Q: The target is the cell division protein SepF from Fusobacteriaceae: MVADNNNVDIVFLKPSKFEDCVICAKYIKEDKIVNMNLSQLDDKDSRRVLDYVAGAIFITKADIVNVGNRIFCSVPVNKSFLNETDRESVRDYETEEEIIRG

The starting binder is a nanobody: EVQLVESGGGLVQPGGSLTLSCAASGFTVSDYFMAWYRQAPGKKRELVAGIISDGGTYYMDSVKGRFTISRDNAKNSVYLQMNSLRAEDTAVYYCATFLVEGDVSEIVWGQGTLVTVSS

Predicted starting complex, target first:
Amino acid sequence: MVADNNNVDIVFLKPSKFEDCVICAKYIKEDKIVNMNLSQLDDKDSRRVLDYVAGAIFITKADIVNVGNRIFCSVPVNKSFLNETDRESVRDYETEEEIIRG
Amino acid sequence: EVQLVESGGGLVQPGGSLTLSCAASGFTVSDYFMAWYRQAPGKKRELVAGIISDGGTYYMDSVKGRFTISRDNAKNSVYLQMNSLRAEDTAVYYCATFLVEGDVSEIVWGQGTLVTVSS
Repeated sequence: MVADNNNVDIVFLKPSKFEDCVICAKYIKEDKIVNMNLSQLDDKDSRRVLDYVAGAIFITKADIVNVGNRIFCSVPVNKSFLNETDRESVRDYETEEEIIRG
Repeated sequence: EVQLVESGGGLVQPGGSLTLSCAASGFTVSDYFMAWYRQAPGKKRELVAGIISDGGTYYMDSVKGRFTISRDNAKNSVYLQMNSLRAEDTAVYYCATFLVEGDVSEIVWGQGTLVTVSS
């Protein structure tokens, strides 16, 4: 059964098979924050899911962030976010022009 | 080691063309969604073009008809052909992928290559 998503801002998904990519893309196209936990998929199906949702990402201009091992979050273009899980890699766009080497 | 290395940036006049290259190592580009992003000074990094494993391509609206993404599997490389360049295309261009290999997952970025369209 599909819940009424008109009142939902964030969707957490854990696809168990490639075909669940359709549900992932649906919520991305609806401008939800979509957290996709790919840990139940093997490498091949994880890549296929990411391939499939790429179209929805382009249509909505969503950002994709990696928030944990095999966990990718799509954030709508009109939402701000801060990803503190990636602090060890100091590749912040605000500091890029100050320290750029290459 | 997983690595993306961009090249081909430079100074070009409006209306000109450039080809960007992205050489990948440590993974097979044909297995992954491969993307070009760009970031102009003071602006948010934006998705420009992408190519999925079956060869399907996507473009942001402002570059459709002017830019072409392609892939050479033998060279494990992705390219961005940029035609009819405009001042607003000035940016650092990054190649990227969403890596998923066993216990490793990350968004892999190259170091970027600067494209300047002089006006």

Where do they meet?

A: With each chain numbered sequentially, the binder's CDR1 and CDR2 face a target helix bearing Arg47, Asp51, Ala54 and Phe58. CDR3 reaches from that helix to the strands carrying Ile64 and Phe72. All structures and changes in binding here are computed, not measured.

Q: What does Asp31→Glu do in CDR1?

A: It is predicted to be tolerated. Glu31 keeps the backbone hydrogen bond to target Arg47 and trades packing against it for a salt bridge, with no net benefit. The starting design remains the parent.

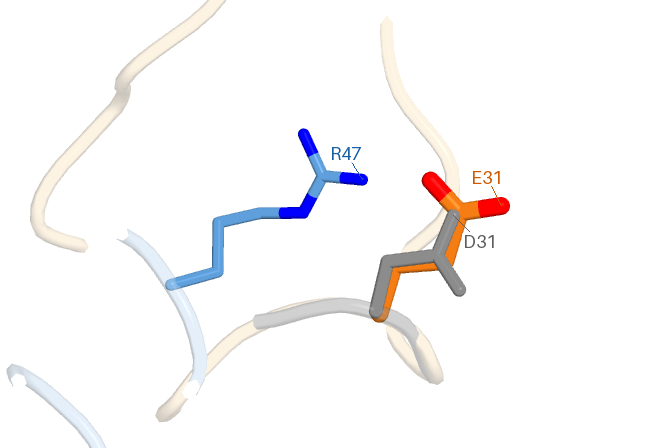
Asp31→Glu beside target Arg47, with the old side chain gray, the new one orange and the target blue. Here and below, any dashes link polar atoms that lie close in one sampled model; the text counts only contacts that most of the models share.

Q: And Ile52→Thr + Ile107→Val?

A: This variant is predicted to boost binding and becomes the parent. In CDR2, Thr52 still rests against target Asp51, perhaps a better neighbor for a polar side chain. In CDR3, Val107 keeps target Val65 but exchanges Ile64 and Asn66 for Phe72. Binder Tyr32 also gains a hydrogen bond to target Arg47 as Asp31 loses its own. Neither edit can be credited alone.

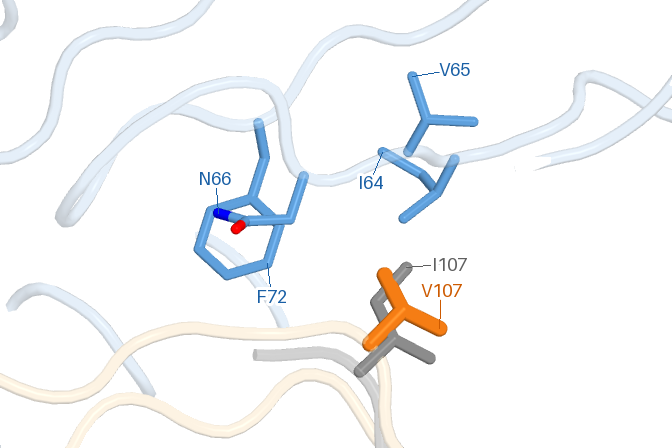
Ile107→Val with target Ile64, Val65, Asn66 and Phe72.

Q: What about Tyr32→Phe in CDR1?

A: Predicted binding is essentially unchanged, so the parent stays. Removing the hydroxyl costs the hydrogen bond to target Arg47 while the ring still packs there, suggesting that the bond is dispensable.

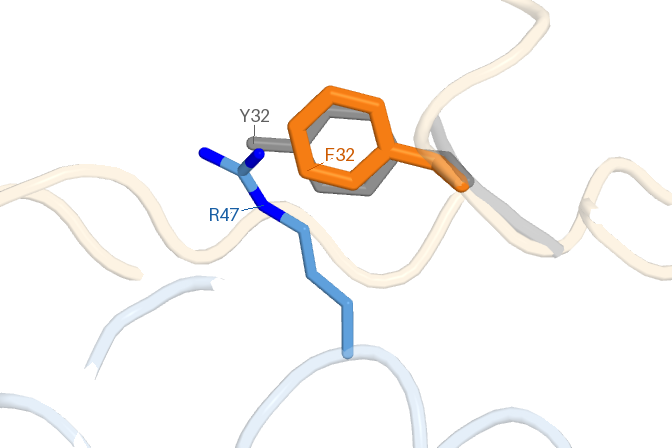
Tyr32→Phe beside target Arg47.

Q: How does Gly102→Ser + Ser105→Thr fare in CDR3?

A: It is predicted to destabilize the complex and is dropped. Position 102 loses its backbone hydrogen bond to target Arg70. Thr105 gains packing and a bond to target Asn69, but gives up those to Asn66 and the Gly68 backbone. This stretch may need its small residues.

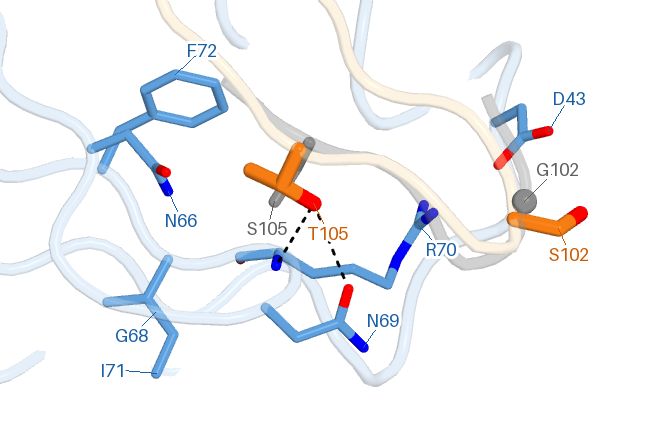
Gly102→Ser + Ser105→Thr near target Asp43, Asn66, Gly68, Asn69 and Arg70.

Q: And Gly50→Met + Tyr58→Val in CDR2?

A: That is predicted to be severely damaging. Met50 reaches target Ala54 and Phe58, but Val58 loses target Gly55, and binder Phe33 loses its backbone bond to Asp51 and its packing against Phe58. Redistributing bulk may unseat the binder from the helix.

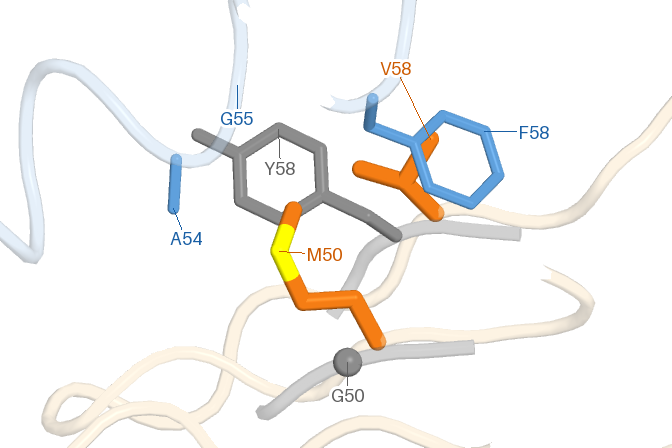
Gly50→Met + Tyr58→Val with target Ala54, Gly55 and Phe58.

Q: What happens with Phe33→Asp + Glu106→Asn?

A: Binding is predicted to diminish sharply, and the binder cannot be placed reliably. In the parent, CDR1's Phe33 lies against target Asp51, Ala54 and Phe58, while CDR3's Glu106 only grazes the target. A carboxylate on that largely nonpolar patch, beside another acid, is the likelier culprit, though the edits are not separated.

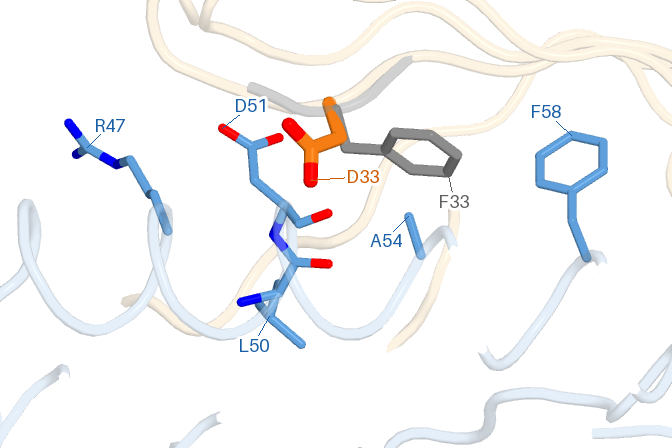
Phe33→Asp laid onto the parent's pose, near target Asp51, Ala54 and Phe58.

Q: What of Tyr59→Thr in CDR2?

A: It is predicted to be tolerated, but is not kept. Either side chain only brushes target Phe58, so there seems little to gain or lose.

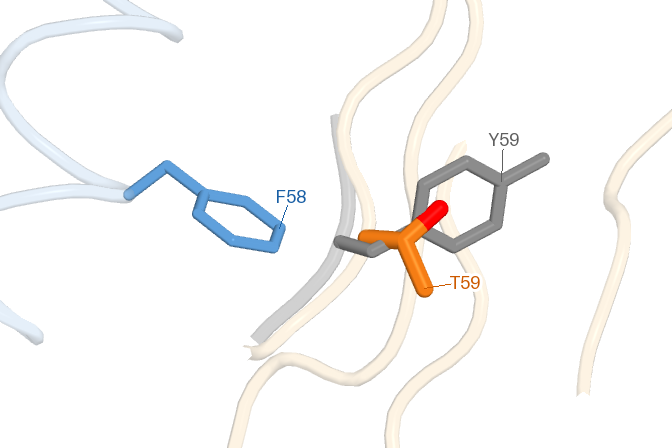
Tyr59→Thr near target Phe58.

Q: And Ser53→Lys + Val100→His?

A: The pair is predicted to destabilize the complex greatly, leaving no dependable binding geometry. The parent's Ser53, in CDR2, hydrogen-bonds to target Asp51, and its Val100, in CDR3, nestles against Ser46, Arg70 and Phe72. Either replacement may be too large, however attractive lysine looks beside an aspartate.

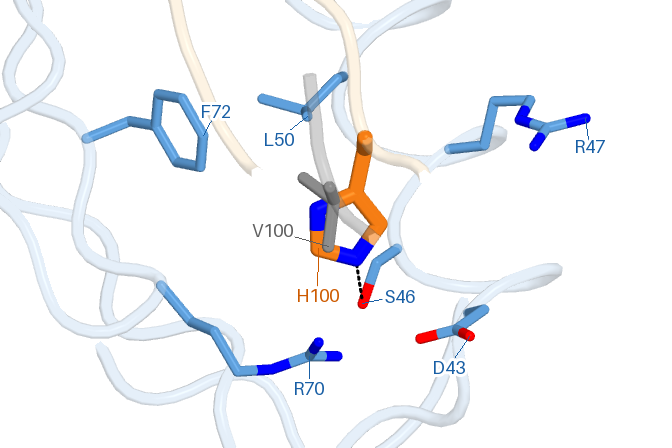
Val100→His among target Ser46, Arg47, Arg70 and Phe72.

Q: How about Tyr58→Arg + Gly102→Ile?

A: This variant is predicted to be highly damaging, and its placement is uncertain. Binder Tyr58 normally covers target Gly55 and Phe58, while the Gly102 backbone bonds to Asp43 and Arg70. Charge on a nonpolar patch, a crowded CDR3, or both could be responsible.

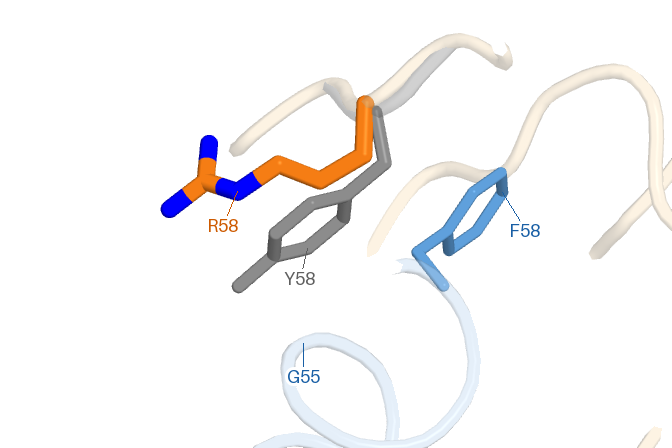
Tyr58→Arg laid onto the parent's pose, beside target Gly55 and Phe58.

Q: What does Tyr32→Val + Phe98→Tyr do?

A: It is predicted to diminish binding. Val32 hardly reaches target Arg47. In CDR3, Tyr98 keeps target Ile64 but loses Leu50 and Phe72. The missing ring at 32 may matter, as may a hydroxyl in hydrophobic surroundings at 98.

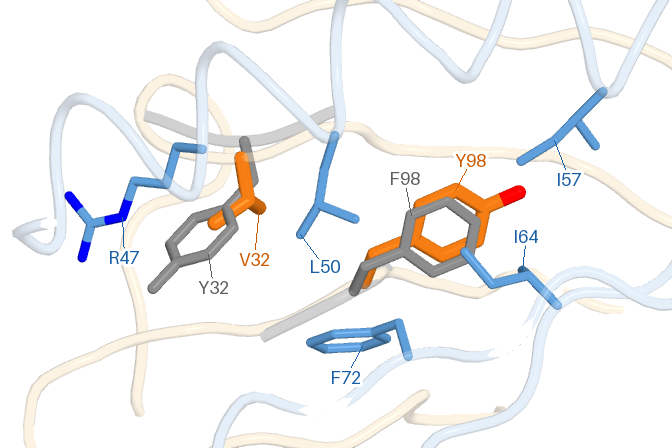
Tyr32→Val + Phe98→Tyr with target Arg47, Leu50, Ile64 and Phe72.

Q: And Ser53→Thr + Asp103→Ser + Ser105→Thr?

A: Together they are predicted to be damaging, so the parent stands. Thr53 keeps its bonds to target Asp51, while CDR3's position 103 loses a marginal contact with Asn69. Thr105 again lacks the bond to the target's Gly68 backbone, which makes it a suspect, though it is not tested alone.

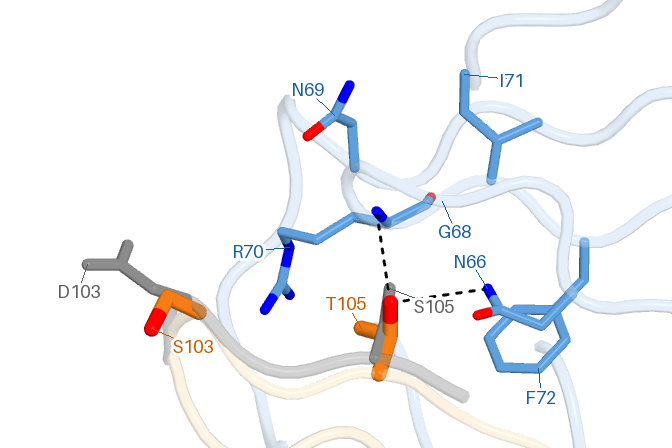
Asp103→Ser + Ser105→Thr near target Asn66, Gly68, Asn69, Arg70 and Phe72.

Q: What about Tyr32→Phe + Ser53→Thr + Leu99→Phe?

A: This combination is predicted to be advantageous and becomes the parent. Phe32 stays against target Arg47, and Thr53 adds packing against Asp51 while preserving its hydrogen bonds. CDR3's Phe99, like the leucine, only skims target Phe72. Binder Asp31 and Phe33 lose interactions, so the contacts do not fully explain the gain.

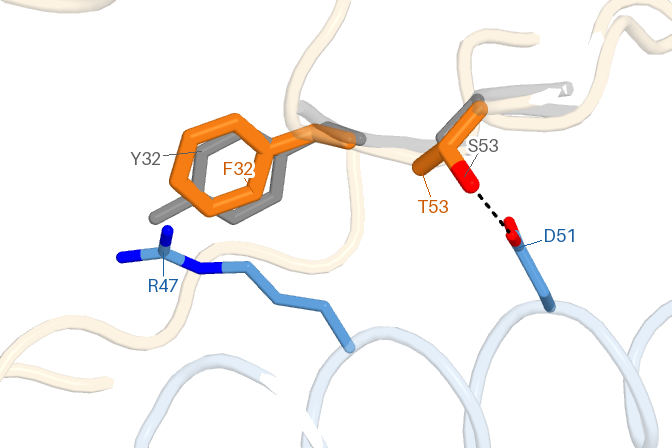
Tyr32→Phe + Ser53→Thr with target Arg47 and Asp51.

Q: And Phe98→Trp in CDR3?

A: It is predicted to stabilize the complex and is carried forward. Trp98 retains target Leu50 and Ile64 and extends to Ala54 and Ile57, while binder Tyr58 also gains Ala54. This edit stands alone, so it earns the credit, probably because the larger ring fills the hydrophobic space between helix and strand more completely.

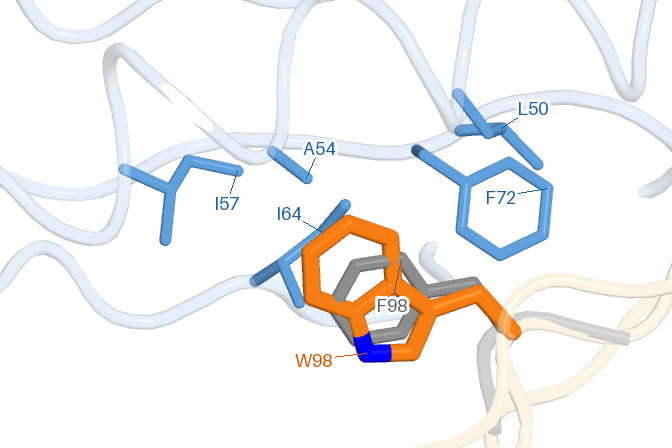
Phe98→Trp among target Leu50, Ala54, Ile57, Ile64 and Phe72.

Q: How does Glu101→Asp fare in the same loop?

A: It is predicted to be neutral, and the parent keeps glutamate. Both acids form a salt bridge with target Arg47. The shorter one also sits near the negative charge of target Asp43, at no evident cost.

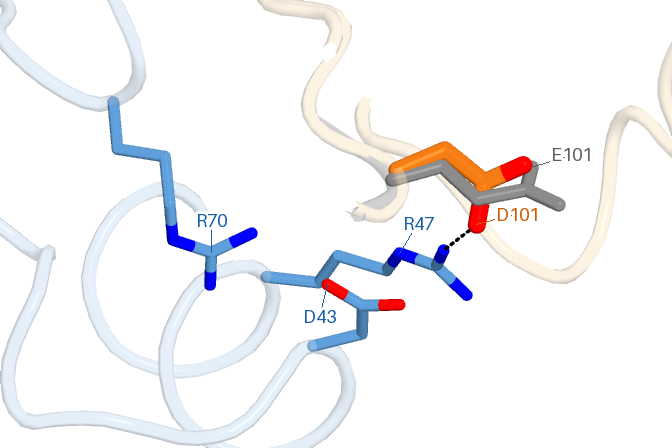
Glu101→Asp with target Asp43, Arg47 and Arg70.

Q: What happens with Gly50→Trp + Tyr59→Asp?

A: Binding is predicted to diminish, and the variant is dropped. Trp50 meets target Phe58, but binder Tyr58 loses Ala54, Gly55 and Phe58, and Asp59 makes no lasting contact. Despite added packing elsewhere, bulk at 50 may displace a useful neighbor.

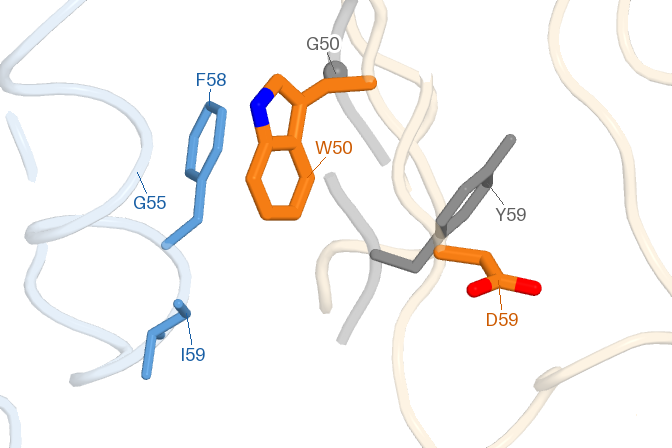
Gly50→Trp + Tyr59→Asp near target Gly55, Phe58 and Ile59.

Q: And Tyr59→Leu?

A: It is predicted to be tolerated, leaving the parent in place. Leucine, like tyrosine and threonine, stays at the fringe of target Phe58.

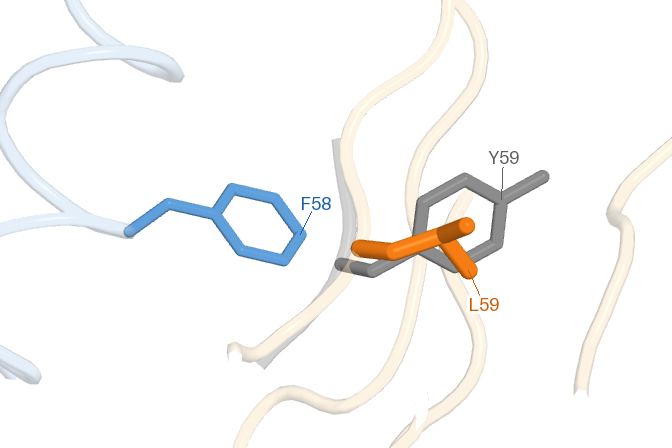
Tyr59→Leu near target Phe58.

Q: Which design comes out best?

A: The one carrying Tyr32→Phe + Ile52→Thr + Ser53→Thr + Phe98→Trp + Leu99→Phe + Ile107→Val. It is predicted to bind far better than the starting design, with a confidently modelled interface: EVQLVESGGGLVQPGGSLTLSCAASGFTVSDFFMAWYRQAPGKKRELVAGITTDGGTYYMDSVKGRFTISRDNAKNSVYLQMNSLRAEDTAVYYCATWFVEGDVSEVVWGQGTLVTVSS

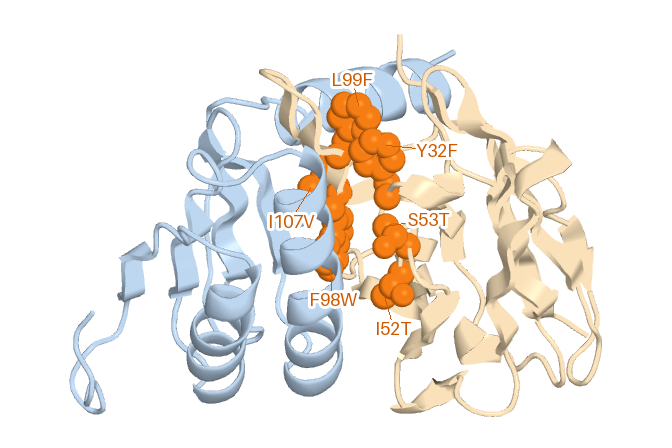
The final complex, with the target pale blue, the binder pale orange and the changed side chains as orange spheres.

Q: So what does this target want from a binder?

A: The predictions most clearly favor a large hydrophobic ring at binder position 98, with tryptophan spanning target Leu50, Ala54, Ile57 and Ile64. Along the helix they favor aromatics at 32, 33 and 58, a small hydroxyl side chain at 53 for target Asp51, and either acid at 101 for Arg47. Compact Val100, Gly102, Ser105 and Val107 suit the surface around target Arg70 and Phe72. Framework Lys44 and Leu47 meet target Asp63 and Phe58 respectively, but are untested.

Position 59 appears permissive. The predictions disfavor variants with bulk at 50, 100 or 102, charge at 33, 53 or 58, valine at 32, tyrosine at 98, or threonine at 105. Those warnings all come from combined edits, so each is an inference.